# Mutating a minibinder against an actinomycete carrier domain

A methionine, with its long, flexible, sulfur-containing side chain, stands out on one helix of this site, next to a serine and near a loop of mixed polar and nonpolar residues. The target is a carrier domain-containing protein from Actinomycetes, possibly just one domain of it.

Target sequence: MTTIDTDEIQARVTSFIVDHLLGSESAGELDADSPLLEWGVLNSMNTARLLTFIREELHVSVPPTAITGRHFRSINTITSLVRSLLPTEVASA

The starting minibinder, 85 residues long: SAKEFFKELRSLARETIRKPGKNRAKEIQEIKSLVSTNLAMVEAAEAAPEDAPDPPLFHNLPRRDRKQLKADLKSLLKEVEAALQ

Backbone model:
Amino acid sequence: MTTIDTDEIQARVTSFIVDHLLGSESAGELDADSPLLEWGVLNSMNTARLLTFIREELHVSVPPTAITGRHFRSINTITSLVRSLLPTEVASA
Amino acid sequence: SAKEFFKELRSLARETIRKPGKNRAKEIQEIKSLVSTNLAMVEAAEAAPEDAPDPPLFHNLPRRDRKQLKADLKSLLKEVEAALQ
């Protein structure tokens, strides 16, 4: 019985990006591998807004040293980062 | 760019501080959180090894630009904190 799985994390991160960070004309081009940093979607302000969402809604506090280009390049890499920071059973570590 | 980003953040913060309203303190606290988060990211990038394989986001900025952004964010954070008092 886990609190949230990877698919749910991805869905919630995707919804936040679409609803709060993208203009409506950009939403049709977005997929889980879209390079958000290269597109400029995740500038410093929007990254901070996303981090606040992750902390408040997903209950994950991302350490500043993990806020890197690899981790924040796309929805897939953001999802993997959040998944890795969730309190989970030791066997999955 | 870092300069454009900072100008936008500063403008948002100052507009929020200037606005009267029932939600002013809450909005200023949210701005404080944004500024603090960006400062922490710059500090992490500054502390990262030069050859880090996966450096923090602001690590790629020239050192001069990173130092300027850090100073600017610290100054803005003080301005936002003063507005909360």

All structures and binding effects here are computed predictions, not experimental observations.

In the starting model, the binder's first helix rests against target Ser44 and Met45. Its second helix runs across target Ala48, Arg49 and Pro64, and a binder loop meets target Ile67, Thr68 and Arg70. Each design is made from, and compared with, the best one so far, called the reference.

## Design 1: serine 33 to aspartate

Mutating serine 33 to aspartate appears neutral for predicted binding. Ser33, on the binder's second helix, has no steady contact with the target. The variant cannot be placed reliably, so what the new carboxylate does is unclear, and the starting design remains the reference.

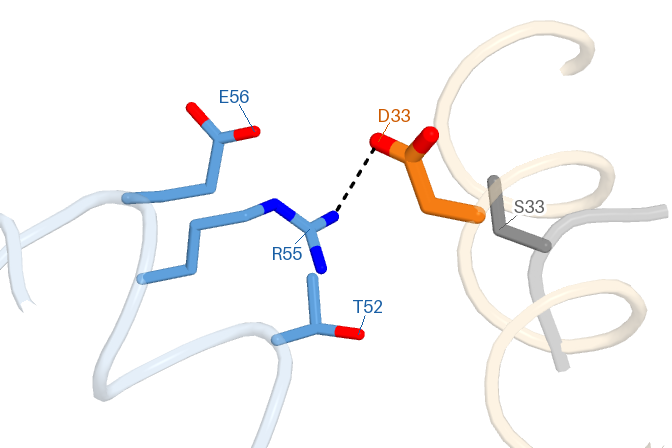
Serine 33 to aspartate near target Thr52, Arg55 and Glu56, with the old side chain gray, the new one orange and the target's residues blue. In every panel, a dashed line is a polar contact in that particular model; some don't hold up in repeat predictions, and the text doesn't count them.

## Design 2: glutamate 8 to aspartate

With glutamate 8 changed to aspartate, the binder is predicted to roughly match the reference. Glu8, on the first helix, only grazes target Met45, so shortening it probably sacrifices little, although the new pose is uncertain. Glutamate stays.

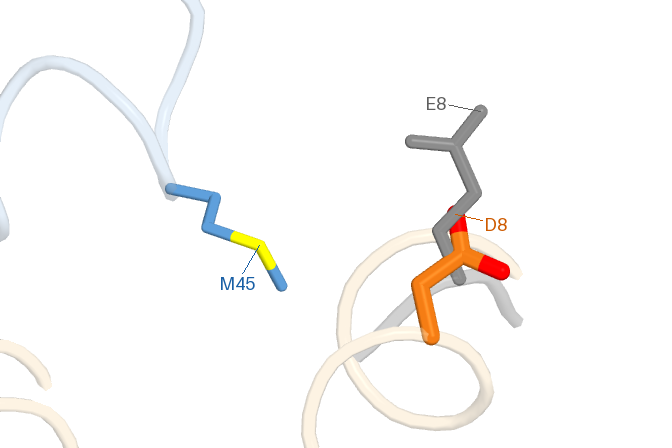
Glutamate 8 to aspartate beside target Met45.

## Design 3: aspartate 54 to serine

Versus the reference, the aspartate 54 to serine mutant is predicted to bind worse. Asp54, in the binder loop, lies against target Thr68 and Arg70, hydrogen bonding to Thr68 and to the Arg70 backbone. The mutant has no dependable pose, but a short, neutral serine plausibly cannot bridge both partners. The mutation is dropped.

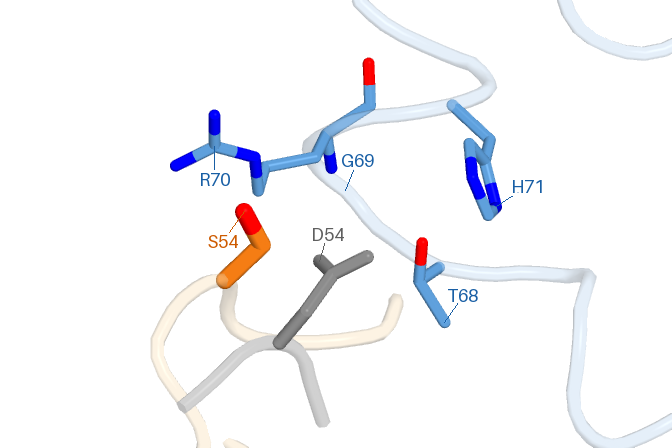
Aspartate 54 to serine, laid onto the reference pose, with target Thr68 through His71.

## Design 4: leucine 9 to valine, leucine 12 to tyrosine

The form combining leucine 9 to valine with leucine 12 to tyrosine is computed to perform on a par with the reference. Both sit on the first helix, where Leu9 leans on target Met45 and Leu12 skims Met45 and Arg49. The new contacts are unresolved and neither mutation is tested alone, so their effects could be small or offsetting. Neither is kept.

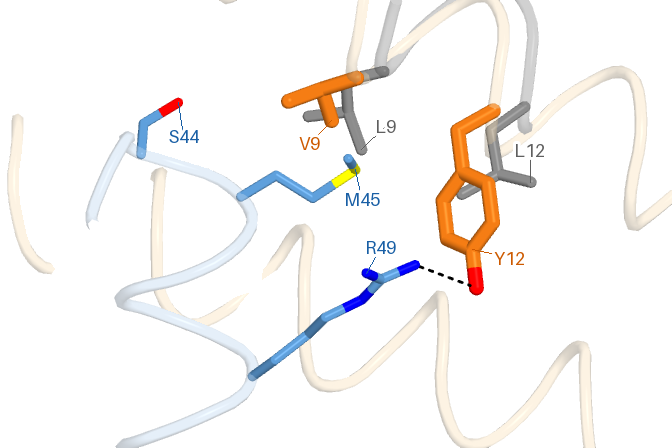
Leucine 9 to valine and leucine 12 to tyrosine, with target Ser44, Met45 and Arg49.

## Design 5: alanine 2 to glycine, glutamate 8 to lysine

The variant carrying alanine 2 to glycine and glutamate 8 to lysine performs about as well as the reference in the model. On the first helix, Ala2 makes no lasting target contact and Glu8 only brushes target Met45. No trustworthy pose emerges, but such peripheral roles would fit the indifference. Both are set aside.

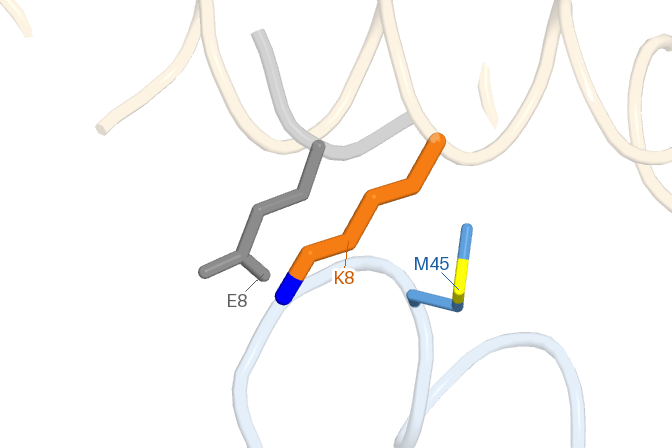
Glutamate 8 to lysine next to target Met45.

## Design 6: aspartate 54 to lysine

There is reason to expect that aspartate 54 to lysine makes binding weaker. Lysine's ammonium group cannot accept hydrogen bonds from target Thr68 or the Arg70 backbone, and it would bring positive charge near an arginine. Its placement is uncertain, but since neutral serine also does worse, losing the carboxylate is the simpler explanation. The loop keeps Asp54.

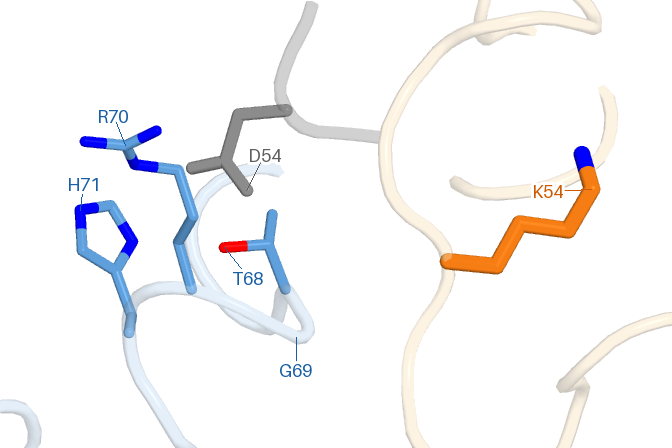
Aspartate 54 to lysine, superimposed on the reference pose beside target Thr68, Gly69, Arg70 and His71.

## Design 7: leucine 34 to isoleucine, leucine 57 to phenylalanine

Together, leucine 34 to isoleucine and leucine 57 to phenylalanine appear to boost predicted binding greatly. On the second helix, Ile34 sits against target Ala48 and Arg49, as leucine does. In the loop, Phe57 keeps leucine's contacts with target Leu37, Thr47, Ile67 and Thr68, including the main-chain hydrogen bond with Ile67. Elsewhere, binder Ser33 gains hydrogen bonds to target Thr52 and Arg55.

The aromatic ring may fill its largely nonpolar niche better, or the branched isoleucine may reseat the helix, but neither can be credited alone. Both pass into the new reference.

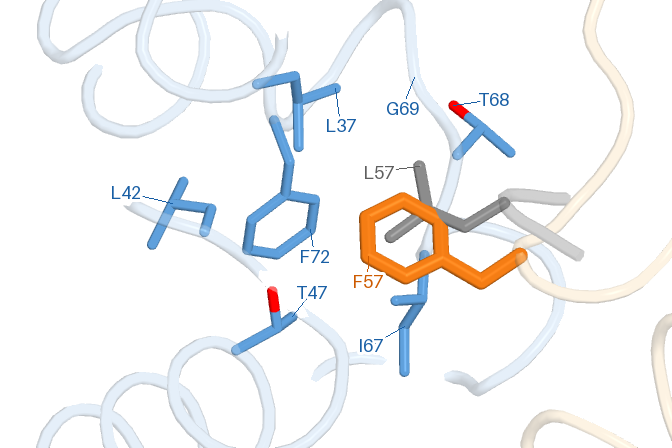
Leucine 57 to phenylalanine among target Leu37, Leu42, Thr47, Ile67, Thr68 and Phe72.

## Design 8: proline 56 to lysine

With proline 56 changed to lysine, the binder is predicted to fall far short of the reference. Pro56, in the loop, makes only glancing contact with target Pro64, Ile67 and Thr68, and the mutant has no reliable pose, so contacts do not explain the loss. Proline's ring restricts the backbone and may hold the loop in shape between Asp54 and Phe57. Proline stays.

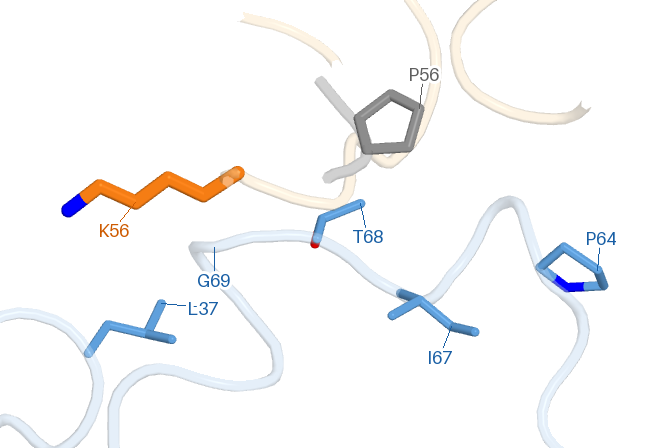
Proline 56 to lysine, laid onto the reference pose near target Leu37, Pro64, Ile67 and Thr68.

## Design 9: serine 33 to aspartate

Versus the current reference, the serine 33 to aspartate mutant is predicted to bind better. Serine's hydrogen bonds to target Thr52 and Arg55 give way to a salt bridge with Arg55, and binder Ile34 picks up contact with target Met45. The same mutation is neutral in the starting design, which suggests that the changes in design 7 position this part of the helix to use the charge. Asp33 is carried forward.

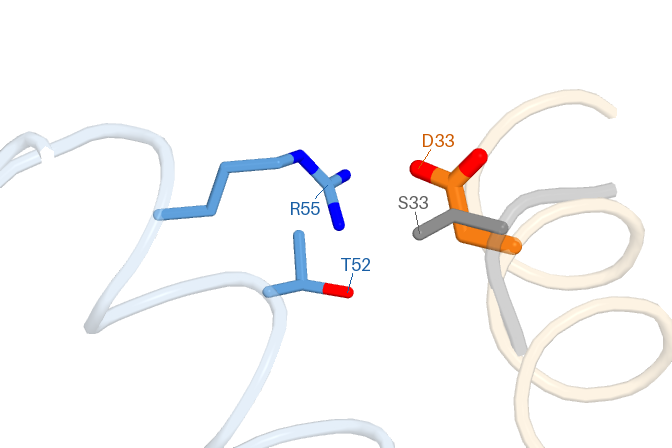
Serine 33 to aspartate with target Thr52 and Arg55.

## Design 10: proline 56 to tryptophan

Against the target, the proline 56 to tryptophan form is computed to perform far worse than the reference. The indole lies against target Leu37, Thr47, Ile67, Thr68 and Phe72, largely the surface that Phe57 uses.

Binder Thr37 and Asp54 gain contacts with target Leu51 and Gly69, respectively. However, the hydrogen bonds from binder Asp54 to target Thr68 and from binder Asn38 to the target Ser44 backbone disappear, and binder Ala44 leaves target Thr65. The added bulk seems to disturb the surrounding fit, and it is not kept.

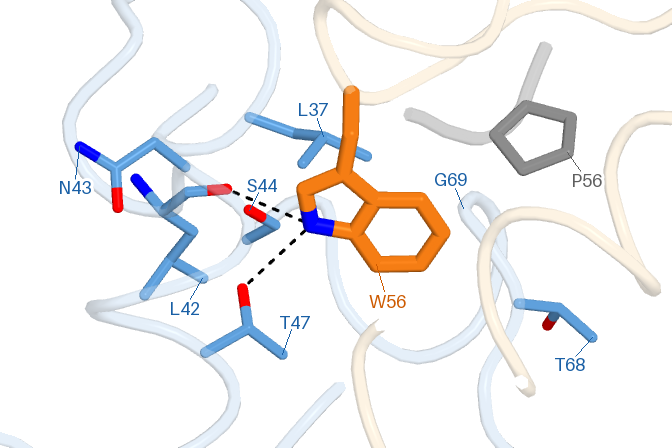
Proline 56 to tryptophan, with the old binder laid onto the new pose near target Leu37, Ser44, Thr47 and Thr68.

## Design 11: glutamate 4 to alanine

The glutamate 4 to alanine variant is predicted to perform on par with the reference. Neither side chain at this first-helix position engages the target consistently, which fits the result. The reference is unchanged.

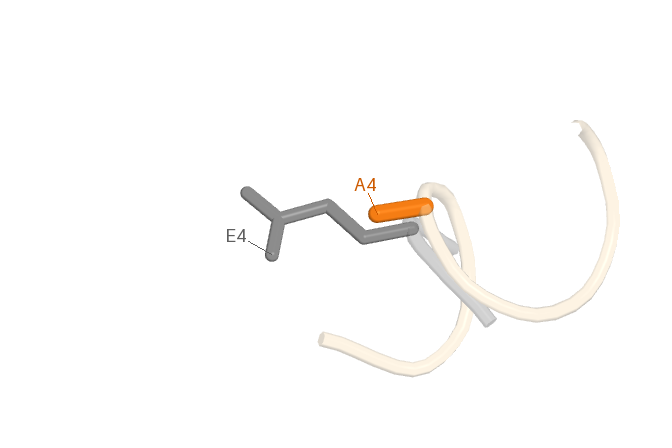
Glutamate 4 to alanine, with no target residue close enough to draw.

## Design 12: phenylalanine 58 to histidine

There is reason to expect that phenylalanine 58 to histidine makes binding stronger. Phenylalanine at this loop position rests on target Ser44, whereas histidine hardly reaches it, so the contacts do not account for the gain. A smaller, more polar ring may simply suit the edge of the interface. His58 joins the reference.

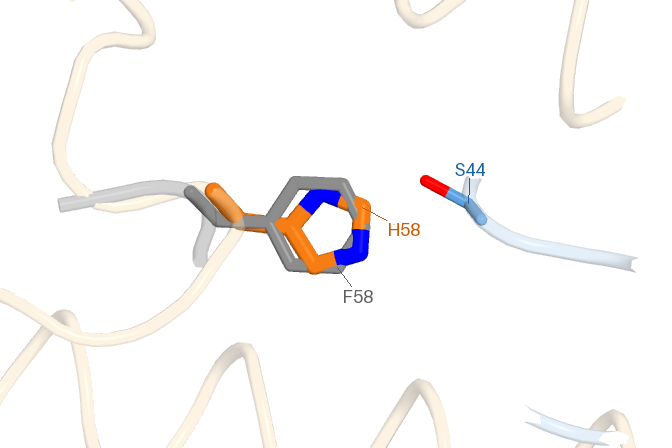
Phenylalanine 58 to histidine beside target Ser44.

## Design 13: leucine 9 to isoleucine, proline 56 to arginine

Pairing leucine 9 to isoleucine with proline 56 to arginine appears to compromise predicted binding severely. Ile9 meets target Met45 more fully than leucine now does, Arg56 reaches target Leu37 and Glu38, and binder Phe57 gains contact with that same Leu37. Yet binder Asp54 loses its hydrogen bonds to target Thr68 and Arg70, and binder Ala44 parts from target Thr65. The other results at position 56 make arginine the likelier cause, though it is not isolated here. Neither mutation is kept.

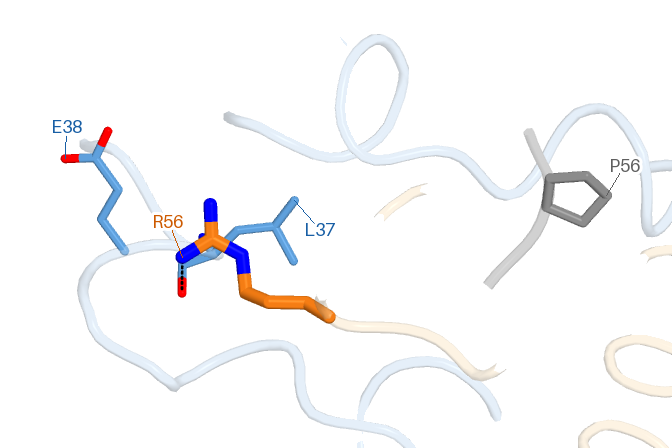
Proline 56 to arginine, with the old binder superimposed on the new pose beside target Leu37 and Glu38.

## Design 14: proline 56 to asparagine

With proline 56 changed to asparagine, the binder is predicted to underperform the reference by a wide margin. Asn56 hydrogen bonds to the backbone of target Leu37 and, through its own backbone, to target Ser44, while binder Phe57 again gains contact with Leu37. But binder Asp54 loses its hold on target Thr68 and its bond to the Arg70 backbone. Four quite different replacements now fare badly, pointing to the loss of proline's backbone constraint as the common problem. Pro56 remains.

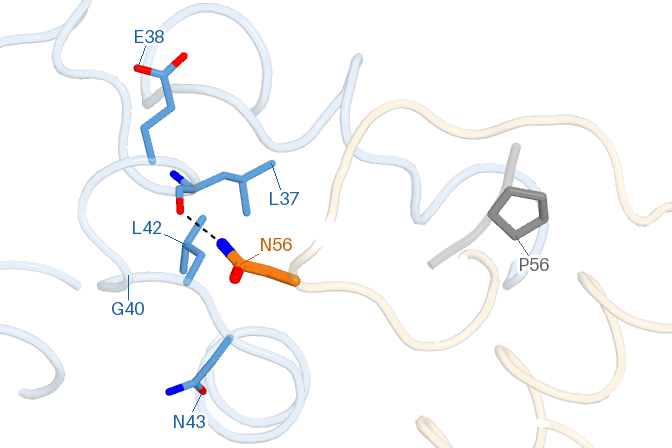
Proline 56 to asparagine, with the old binder laid onto the new pose near target Leu37, Glu38, Leu42 and Asn43.

## Design 15: glutamate 8 to lysine

Versus the reference, the glutamate 8 to lysine mutant is expected to bind about equally well. Glu8 now rests on target Met45, and lysine loosens that contact, while binder Asn38 and Phe57 gain packing against target Ser44 and Leu37, respectively. Charge at position 8 seems to matter little, and glutamate is retained.

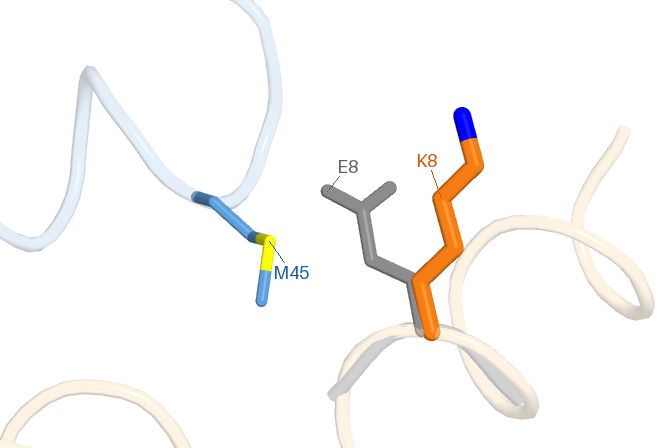
Glutamate 8 to lysine alongside target Met45.

## Design 16: asparagine 38 to valine

The asparagine 38 to valine form performs far worse than the reference in the model. Asn38, on the second helix, hydrogen bonds to the backbone of target Ser44. Valine's side chain cannot do that and may leave a backbone polar group without a partner, though there is no reliable pose to confirm this. Asparagine stays.

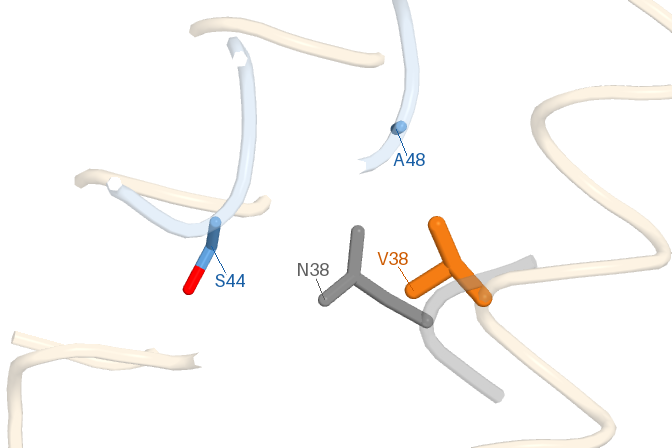
Asparagine 38 to valine near target Ser44 and Ala48.

## Design 17: isoleucine 34 to glutamate

The isoleucine 34 to glutamate variant is predicted to perform much worse than the reference. Isoleucine fits against target Ala48 and Arg49, whereas glutamate only skims those residues and Thr52, forming no salt bridge with the arginine. Binder Asn38 also loses its bond to target Ser44, and binder Ala44 its contact with target Thr65. Despite the nearby positive charge, this patch apparently calls for nonpolar packing, and Ile34 is kept.

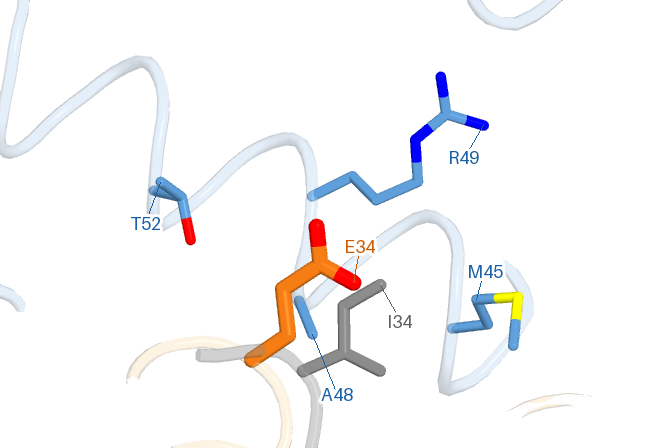
Isoleucine 34 to glutamate with target Met45, Ala48, Arg49 and Thr52.

## Design 18: glutamate 27 to asparagine

Mutating glutamate 27 to asparagine is expected to make binding neither stronger nor weaker. The position is on the second helix, but neither residue holds a contact with the target, so there is probably little to gain or lose. The reference stands.

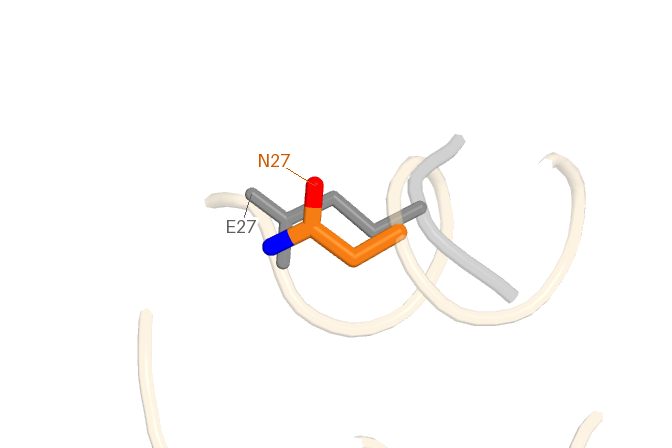
Glutamate 27 to asparagine, with no target residue near enough to show.

## What this target wants from a binder

The best design overall is design 12: SAKEFFKELRSLARETIRKPGKNRAKEIQEIKDIVSTNLAMVEAAEAAPEDAPDPPFHHNLPRRDRKQLKADLKSLLKEVEAALQ

It carries serine 33 to aspartate, leucine 34 to isoleucine, leucine 57 to phenylalanine and phenylalanine 58 to histidine. It is predicted to bind far better than the start, with a confidently modelled interface.

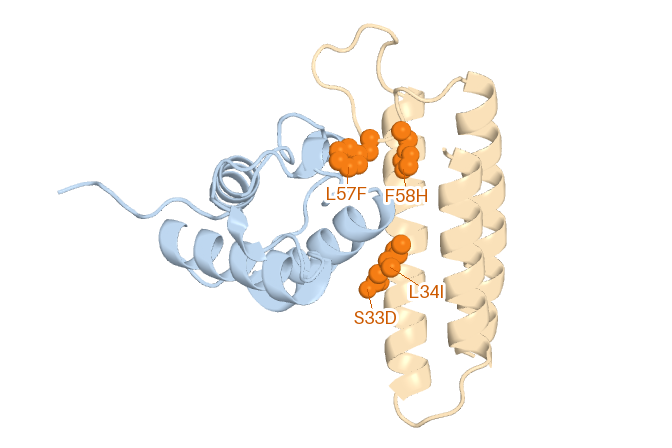
The whole final complex, with the target pale blue, the binder pale orange and the side chains that differ from the start as orange spheres.

The predictions favor nonpolar packing at binder positions 34 and 57, with isoleucine on target Ala48 and Arg49 and phenylalanine on target Thr47, Ile67 and Thr68, a combination tested only as a pair. Around them, binder Phe5 covers target Ser44 and Met45, while binder Ala40, Met41 and Ala44 line the target stretch from Pro64 to Ile67.

They also favor precise polar partners: binder Asp54 for target Thr68 and the Arg70 backbone, and binder Asn38 for the target Ser44 backbone. Once Ile34 and Phe57 are present, Asp33 is preferred opposite target Arg55, despite the like charge of target Glu56 nearby. In the binder loop, proline is favored at 56, probably for its shape, and histidine over phenylalanine at 58, for unclear reasons.

The mutations tried at binder positions 4, 8 and 27 make little predicted difference. The changes to avoid are a carboxylate at 34, loss of the hydrogen-bonding side chains at 38 or 54, and replacement of Pro56, even by a residue that makes new contacts of its own.